Designing a nanobody against a phage gp6-like head-tail connector protein

The target is a phage gp6-like head-tail connector protein: MTVTDTLSQADELRLNTISDEQKAAWVIGLDQQIGERIDMASYIHSWPAGDGELLLPAPYDRVYVLYLCSQIDYYNNETALYGNDKAVYDEAMSEAMAWWRRQHCPDDTGNVQVMG

The starting nanobody, numbered sequentially like the target, is: EVQLVESGGGLVQPGGSLRLSCAASDYISSFDFMGWYRQAPGKGREFVAAIIGDGQIDYADSVKGRFTISRDNSKNTVYLQMNSLRAEDTAVYYCAADRGGDPFSDYWGQGTQVTVSS

This is the structural model for those sequences.
Amino acid sequence: MTVTDTLSQADELRLNTISDEQKAAWVIGLDQQIGERIDMASYIHSWPAGDGELLLPAPYDRVYVLYLCSQIDYYNNETALYGNDKAVYDEAMSEAMAWWRRQHCPDDTGNVQVMG
Amino acid sequence: EVQLVESGGGLVQPGGSLRLSCAASDYISSFDFMGWYRQAPGKGREFVAAIIGDGQIDYADSVKGRFTISRDNSKNTVYLQMNSLRAEDTAVYYCAADRGGDPFSDYWGQGTQVTVSS
């Protein structure tokens, strides 16, 4: 999933007049914060010039579209829609972070006892 | 670390009323969203009511006219007044909050049980 893919999918779900630059900034911001949480640097720092693959793989990359939809609804003062989006997003992100923890430990050659 | 604690749940007859409280461990004026959700057994978490931004309020269609959300910043508390309760309102009620623009600032309480039964 790229930033452009995320914008396209969110625009199919939410009619809006928000600039693509603003929406891209929200997606980039999310990916950078995900990277801080999983101790990986995000590759994406600008759009469209710096577009590329976001950190989370399918099916966990659904958080990007869910997040963007929530921000569109918040920006448009759609309080009930945002409330529903938030619940769905929070569950999806929790699932993604649980998956990541099951597959990985942060690489820390000095501090972590590793089995095997 | 922000903590949200719900209270005020209980057993009530159909047509009755309850008032739920959500006490926050930080100033509630610092949140961009505060709201109530509920979850019946075997179902997903359902949006009930929220206050967003500087006071815009909205409700799920199923509770409009019966429930009222309010807040008291001096007590760091959000309230849900539930009137004309029905059996379908039976659920665990959760308080939630976030700070918009921070995708990891989502806080949830542990929930309070509301049971509407004759």

All structures and effects on binding described here are computed, not measured.

The first candidate carries Phe104Tyr in the nanobody's CDR3 loop, where the phenylalanine lies against the target's Gln33, Ile34, Arg37 and Met93. It is predicted to bind much more weakly, and the starting design remains the incumbent, or best design so far. No reliable complex emerges, but the added hydroxyl may be hard to accommodate in this partly nonpolar site.

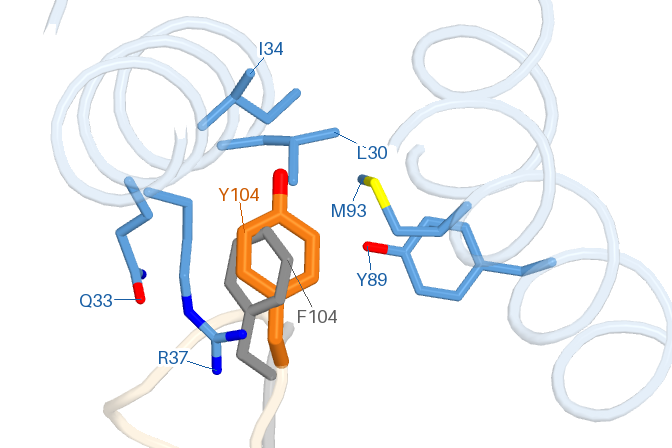
Phe104Tyr overlaid on the earlier pose, with the old side chain gray, the new one orange and target residues, including Gln33, Ile34, Arg37 and Met93, blue. The close-ups each come from a single predicted structure, whose polar contacts are dashed; the discussion ignores those that don't recur across predictions.

Next comes Phe33Leu+Asp58Tyr+Asp102Leu+Phe104Tyr. Phe33 in CDR1 touches the target's Tyr82, Gly83 and Lys86, Asp58 in CDR2 meets its Thr79 and Ala80, and Asp102 in CDR3 grazes its Gln33. The combination comes out far behind in the prediction, with no dependable placement. Phe104Tyr could suffice to explain this, so the other mutations cannot be judged.

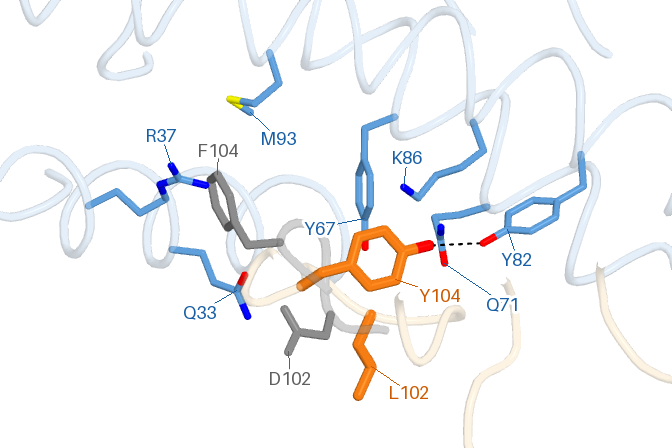
Phe104Tyr+Asp102Leu near target Gln33, Arg37 and Met93.

Gly100Val adds a side chain at a CDR3 position that has no steady contact with the target. The mutation is predicted to boost binding, and this candidate becomes the incumbent. The valine rests against the target's Tyr74 and Tyr82, while its backbone hydrogen-bonds to target Gln71. It probably helps by covering aromatic surface, and may also restrain a loop that glycine leaves flexible.

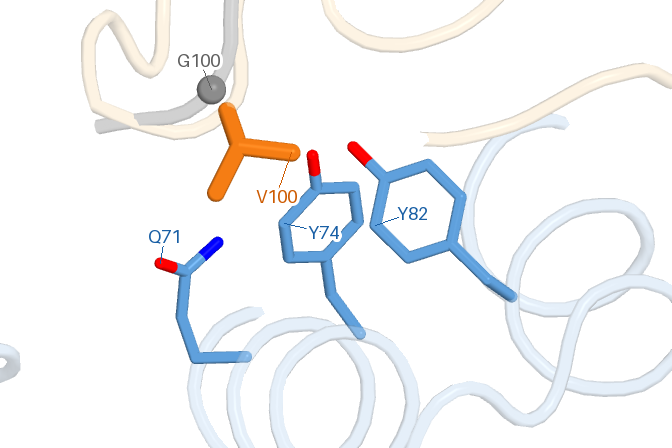
Gly100Val with target Gln71, Tyr74 and Tyr82.

One position along, Gly101Phe replaces a glycine that only brushes target Gln33. Predicted binding is about the same, and the incumbent stays. The ring reaches the target's Trp26 and Gln71, but the nanobody's Trp108 loses its packing against target Asp90. New contacts need not bring a net gain.

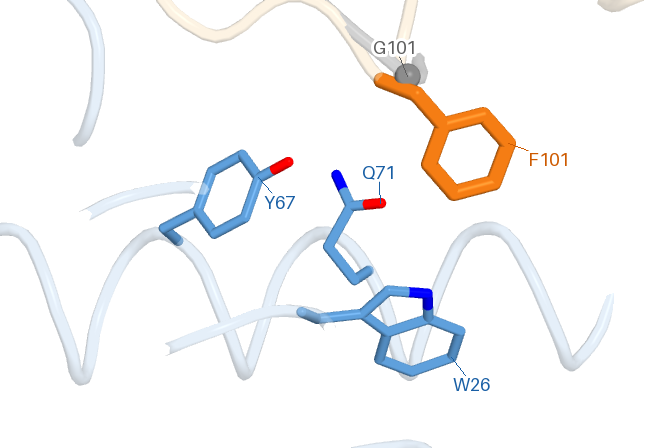
Gly101Phe with target Trp26, Tyr67 and Gln71.

In CDR2, Ile52Leu alters a residue lying against the target's Tyr74 and Thr79. The mutation is predicted to be harmless but offers no advantage, and is not kept. Leucine, similar in size and greasiness, touches the same partners. A few contacts elsewhere lapse without evident cost.

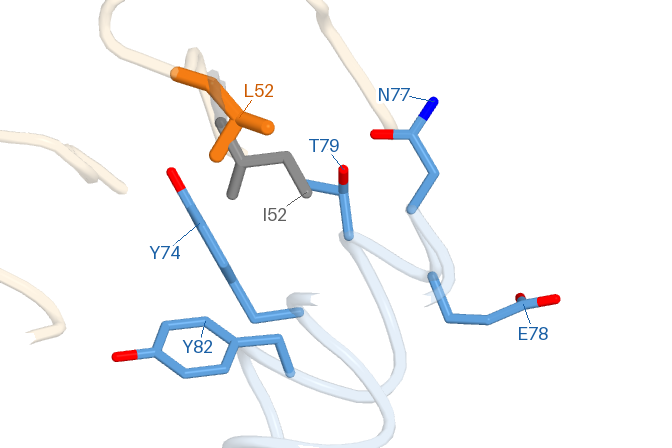
Ile52Leu near target Tyr74 and Thr79.

Ile52Leu+Gln56Asn+Gly101Phe+Asp106Ser combines the previous two mutations with two others. Gln56 in CDR2 hydrogen-bonds to the backbone of target Asn77, and Asp106 in CDR3 sits against target Asp90, a like charge. This candidate is predicted to bind more tightly, and all four mutations pass into the new incumbent. Ser106 hydrogen-bonds to the target's Lys86 and Asp90, Phe101 now leans on target Tyr74, Leu52 keeps its partners, and Asn56 scarcely reaches target Asn77. Replacing charge repulsion with hydrogen bonds is a plausible source of the gain, especially as Ile52Leu and Gly101Phe are each neutral alone. The serine is not tested by itself, however, so the credit belongs to the set.

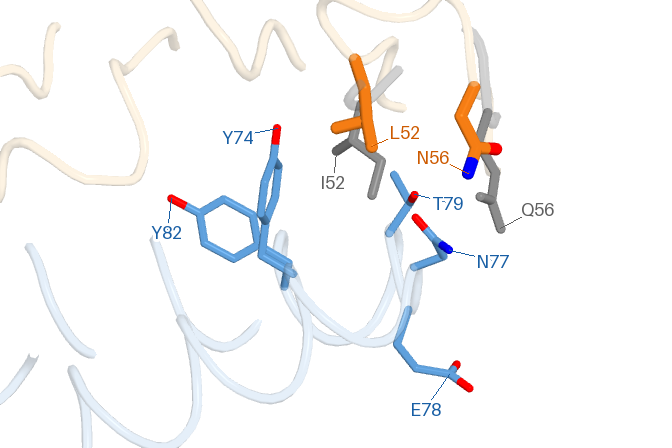
Ile52Leu+Gln56Asn near target Tyr74, Asn77 and Thr79.

Phe33Ser removes the CDR1 ring that spans the target's Tyr82, Gly83 and Lys86. It is predicted to diminish binding and is set aside. Serine reaches only target Tyr82. A glycine such as the target's Gly83 leaves a shallow spot on a helix, which a broad ring probably covers better than a small polar group.

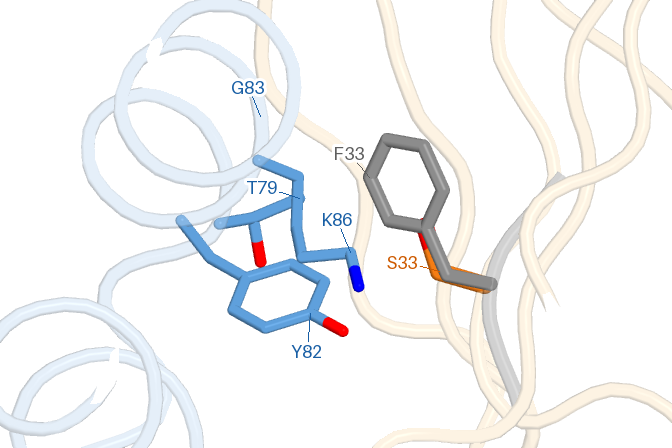
Phe33Ser near target Tyr82, Gly83 and Lys86.

Phe33Gly takes the whole side chain away from that same patch. The candidate is predicted to bind worse than the incumbent. Gly33 makes no lasting contact, and the nanobody's Asp98 and Ser106 lose their salt bridge and hydrogen bond, respectively, to target Lys86. Added CDR2 contacts do not compensate. The ring may help position the lysine as well as cover the helix.

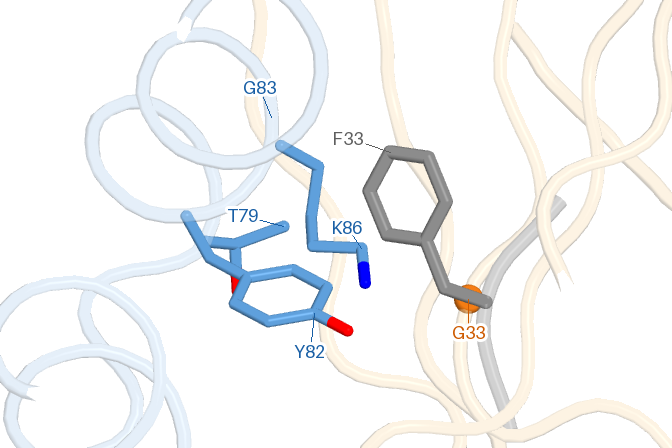
Phe33Gly near target Tyr82, Gly83 and Lys86.

Leu52Arg puts a long, charged side chain where leucine meets the target's Tyr74 and Thr79. It comes out level in the prediction, so leucine stays. Arginine preserves those contacts and hydrogen-bonds to target Asn77 and the backbone of target Tyr74. These bonds may only repay the cost of ordering a flexible side chain and stripping away its water.

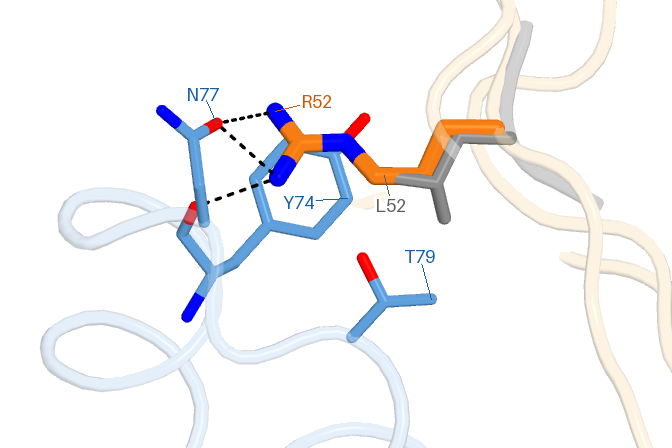
Leu52Arg with target Tyr74, Asn77 and Thr79.

In Phe31Leu+Asn56Ile+Ile57Thr+Phe101Gly, neither Phe31 in CDR1 nor Ile57 in CDR2 starts with a steady contact, while Asn56 grazes target Asn77 and Phe101 touches target Tyr74. Together the mutations are predicted to be harmless, and the incumbent is unchanged. Leu31 and Thr57 remain unengaged, Ile56 brushes target Thr79, and Gly101 skims the target's Tyr67 and Gln71. The ring at position 101 appears dispensable.

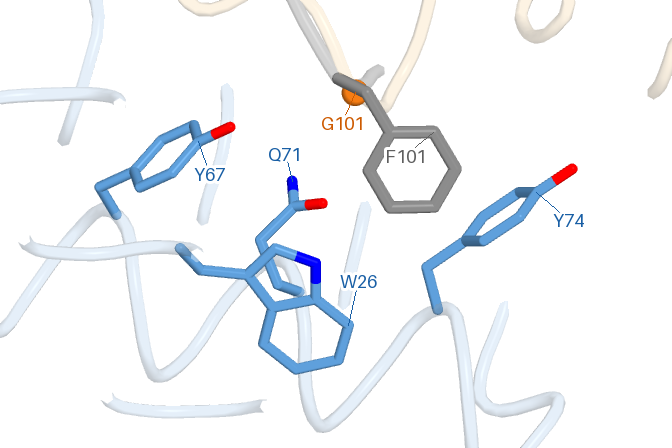
Phe101Gly near target Tyr67, Gln71 and Tyr74.

Leu52Ala+Asn56Arg+Asp58Phe+Phe104Pro changes the CDR2 residues facing the target's Tyr74, Asn77, Thr79 and Ala80, along with the CDR3 ring beside its Ile34 and Met93. The set is predicted to be very harmful, and no trustworthy complex is obtained. Proline cannot supply the ring's surface, and Phe58 cannot reproduce the aspartate's hydrogen bond to the backbone of target Ala80. Either loss could matter, but their effects cannot be separated.

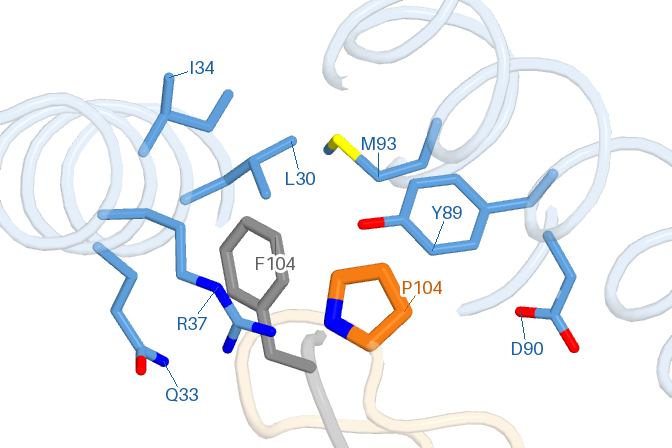
Phe104Pro overlaid on the earlier pose, near target Gln33, Ile34, Arg37 and Met93.

Leu52Lys+Val100Gly+Phe101Gly+Ser106Asp places lysine beside target Tyr74 and Thr79 and restores the original CDR3. The outgoing CDR3 residues contact the target's Gln71, Tyr74, Tyr82, Lys86 and Asp90. This candidate falls far behind in the prediction. Lys52 forms hydrogen bonds much as arginine does, but Gly100 makes only glancing contacts and Asp106 again confronts target Asp90. Since other changes at 52 and 101 are tolerated, the reversions at 100 and 106 are the likeliest causes.

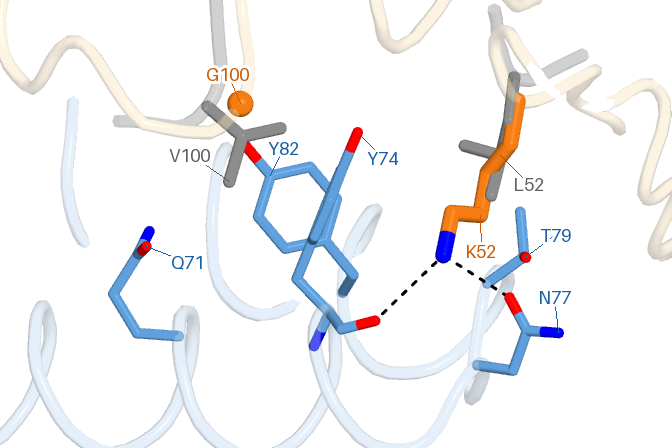
Leu52Lys+Val100Gly near target Gln71, Tyr74, Asn77 and Tyr82.

Pro103Phe replaces a CDR3 proline that nestles against the target's Leu30, Gln33 and Tyr67 and hydrogen-bonds through its backbone to target Tyr89. Binding is predicted to be much weaker. Phenylalanine keeps these contacts and even adds target Gly29, but the nanobody's Phe33, Tyr37 and Phe47 lose packing against the target's Lys86, Ala87 and Gly83, respectively. The larger residue may shift the whole nanobody, and the loop may also miss proline's rigidity.

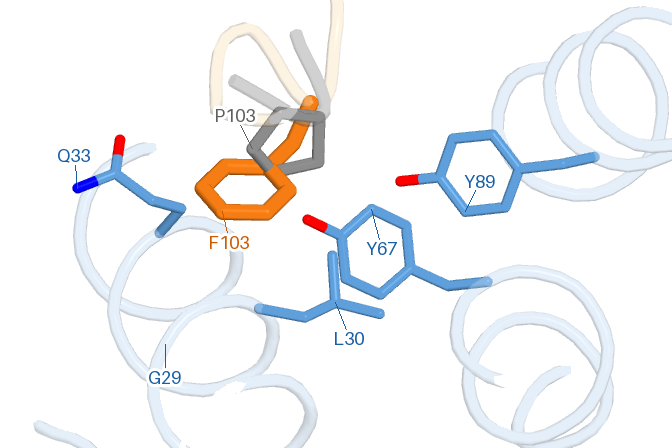
Pro103Phe near target Gly29, Leu30, Gln33 and Tyr67.

Phe33Ile+Asp98Asn+Val100Tyr+Ser106Gly alters residues gathered around the target's Tyr82 and Lys86. Among them, Asp98 in CDR3 hydrogen-bonds to that tyrosine and forms a salt bridge with the lysine. The candidate is predicted to bind far worse and cannot be placed with confidence. Lost charge pairing, lost serine hydrogen bonds, poorer coverage at 33 and crowding at 100 are all possible, but no contacts are available to distinguish them.

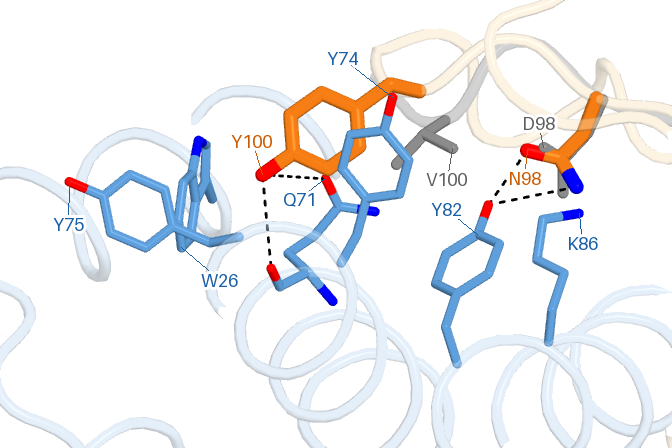
Val100Tyr+Asp98Asn near target Tyr74, Tyr82 and Lys86.

Phe33Glu introduces a negative charge where the ring meets the target's Tyr82, Gly83 and Lys86. The mutation is predicted to diminish binding sharply. Glutamate touches only target Tyr82 and forms no salt bridge with the lysine. It probably adds the cost of partly burying a charge to the loss of the ring, which would explain why it fares worse than serine or glycine.

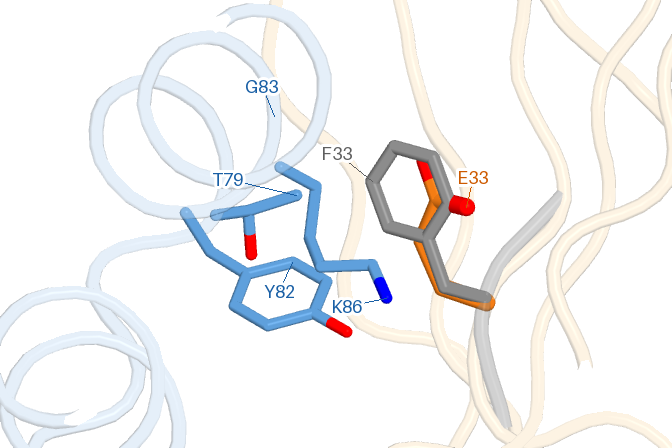
Phe33Glu near target Tyr82, Gly83 and Lys86.

Phe101Tyr adds a hydroxyl to the CDR3 ring that leans on target Tyr74. The prediction is essentially unchanged, and the incumbent holds. Tyrosine lies against the target's Trp26 and Gln71 instead, suggesting that a ring here has alternative resting places, neither worth much.

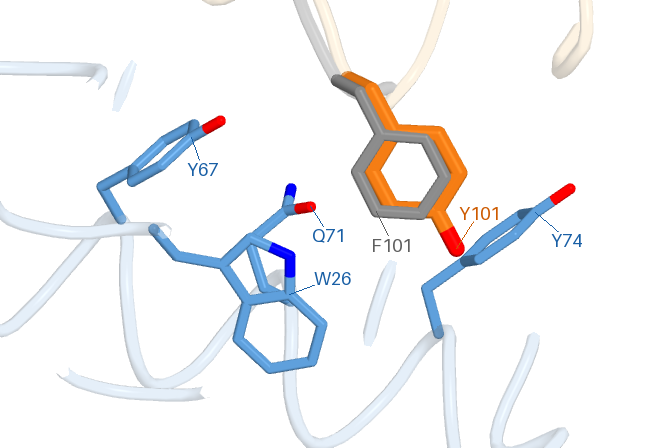
Phe101Tyr near target Trp26, Gln71 and Tyr74.

Leu52Arg+Asn56Ile+Val100Pro+Phe101Gly changes the residues around target Tyr74 and Asn77, including the valine that also contacts target Gln71 and Tyr82. It is predicted to bind about as well as the incumbent and is not adopted. Pro100 retains the valine's contacts, Arg52 hydrogen-bonds to the target's Tyr74 and Asn77, Ile56 touches that asparagine, and the Gly101 backbone bonds to target Tyr67. In this setting, compact, nonpolar proline seems able to stand in for valine.

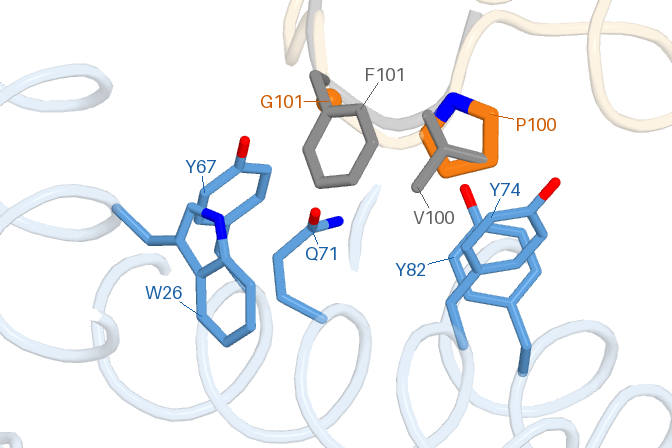
Val100Pro+Phe101Gly near target Tyr67, Gln71, Tyr74 and Tyr82.

The best design overall is therefore the sixth candidate, which differs from the start by Ile52Leu+Gln56Asn+Gly100Val+Gly101Phe+Asp106Ser. It is predicted to bind far better than the starting nanobody, with moderate confidence in the modelled interface.

Its sequence is: EVQLVESGGGLVQPGGSLRLSCAASDYISSFDFMGWYRQAPGKGREFVAAILGDGNIDYADSVKGRFTISRDNSKNTVYLQMNSLRAEDTAVYYCAADRVFDPFSSYWGQGTQVTVSS

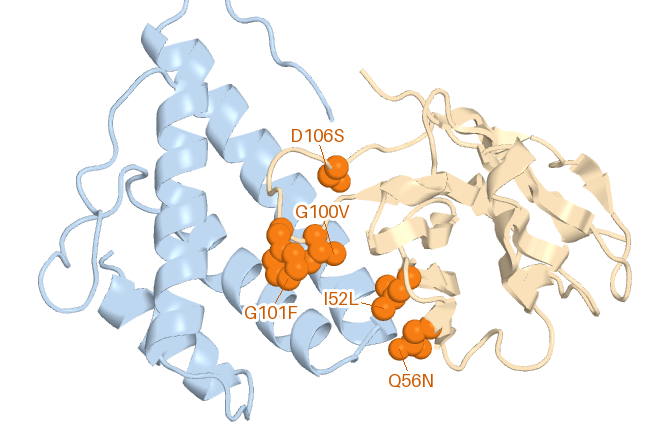
The final complex, with the target pale blue, the nanobody pale orange and the side chains that differ from the start as orange spheres.

The predictions favor a binder that covers this target's helices with closely fitting nonpolar side chains. On the nanobody, that means phenylalanine at 33 over target Tyr82, Gly83 and Lys86, proline at 103 against target Leu30 and Tyr67, and phenylalanine at 104 beside target Ile34 and Met93. Position 100 suits a compact residue, valine or perhaps proline, against target Tyr74 and Tyr82. The framework's Tyr37, Phe47 and Trp108 extend the interface, though no mutation tests them.

Around the target's Lys86 and Asp90, the favored design pairs the lysine with Asp98 and offers both a small, neutral hydrogen-bonding residue at 106, although this evidence comes from combined mutations. Nanobody positions 52, 56 and 101 accept varied side chains with little predicted effect. The changes to avoid are a small or acidic residue at 33, a bulky ring at 103, an added hydroxyl at 104, glycine at 100 and, probably, a negative charge facing target Asp90.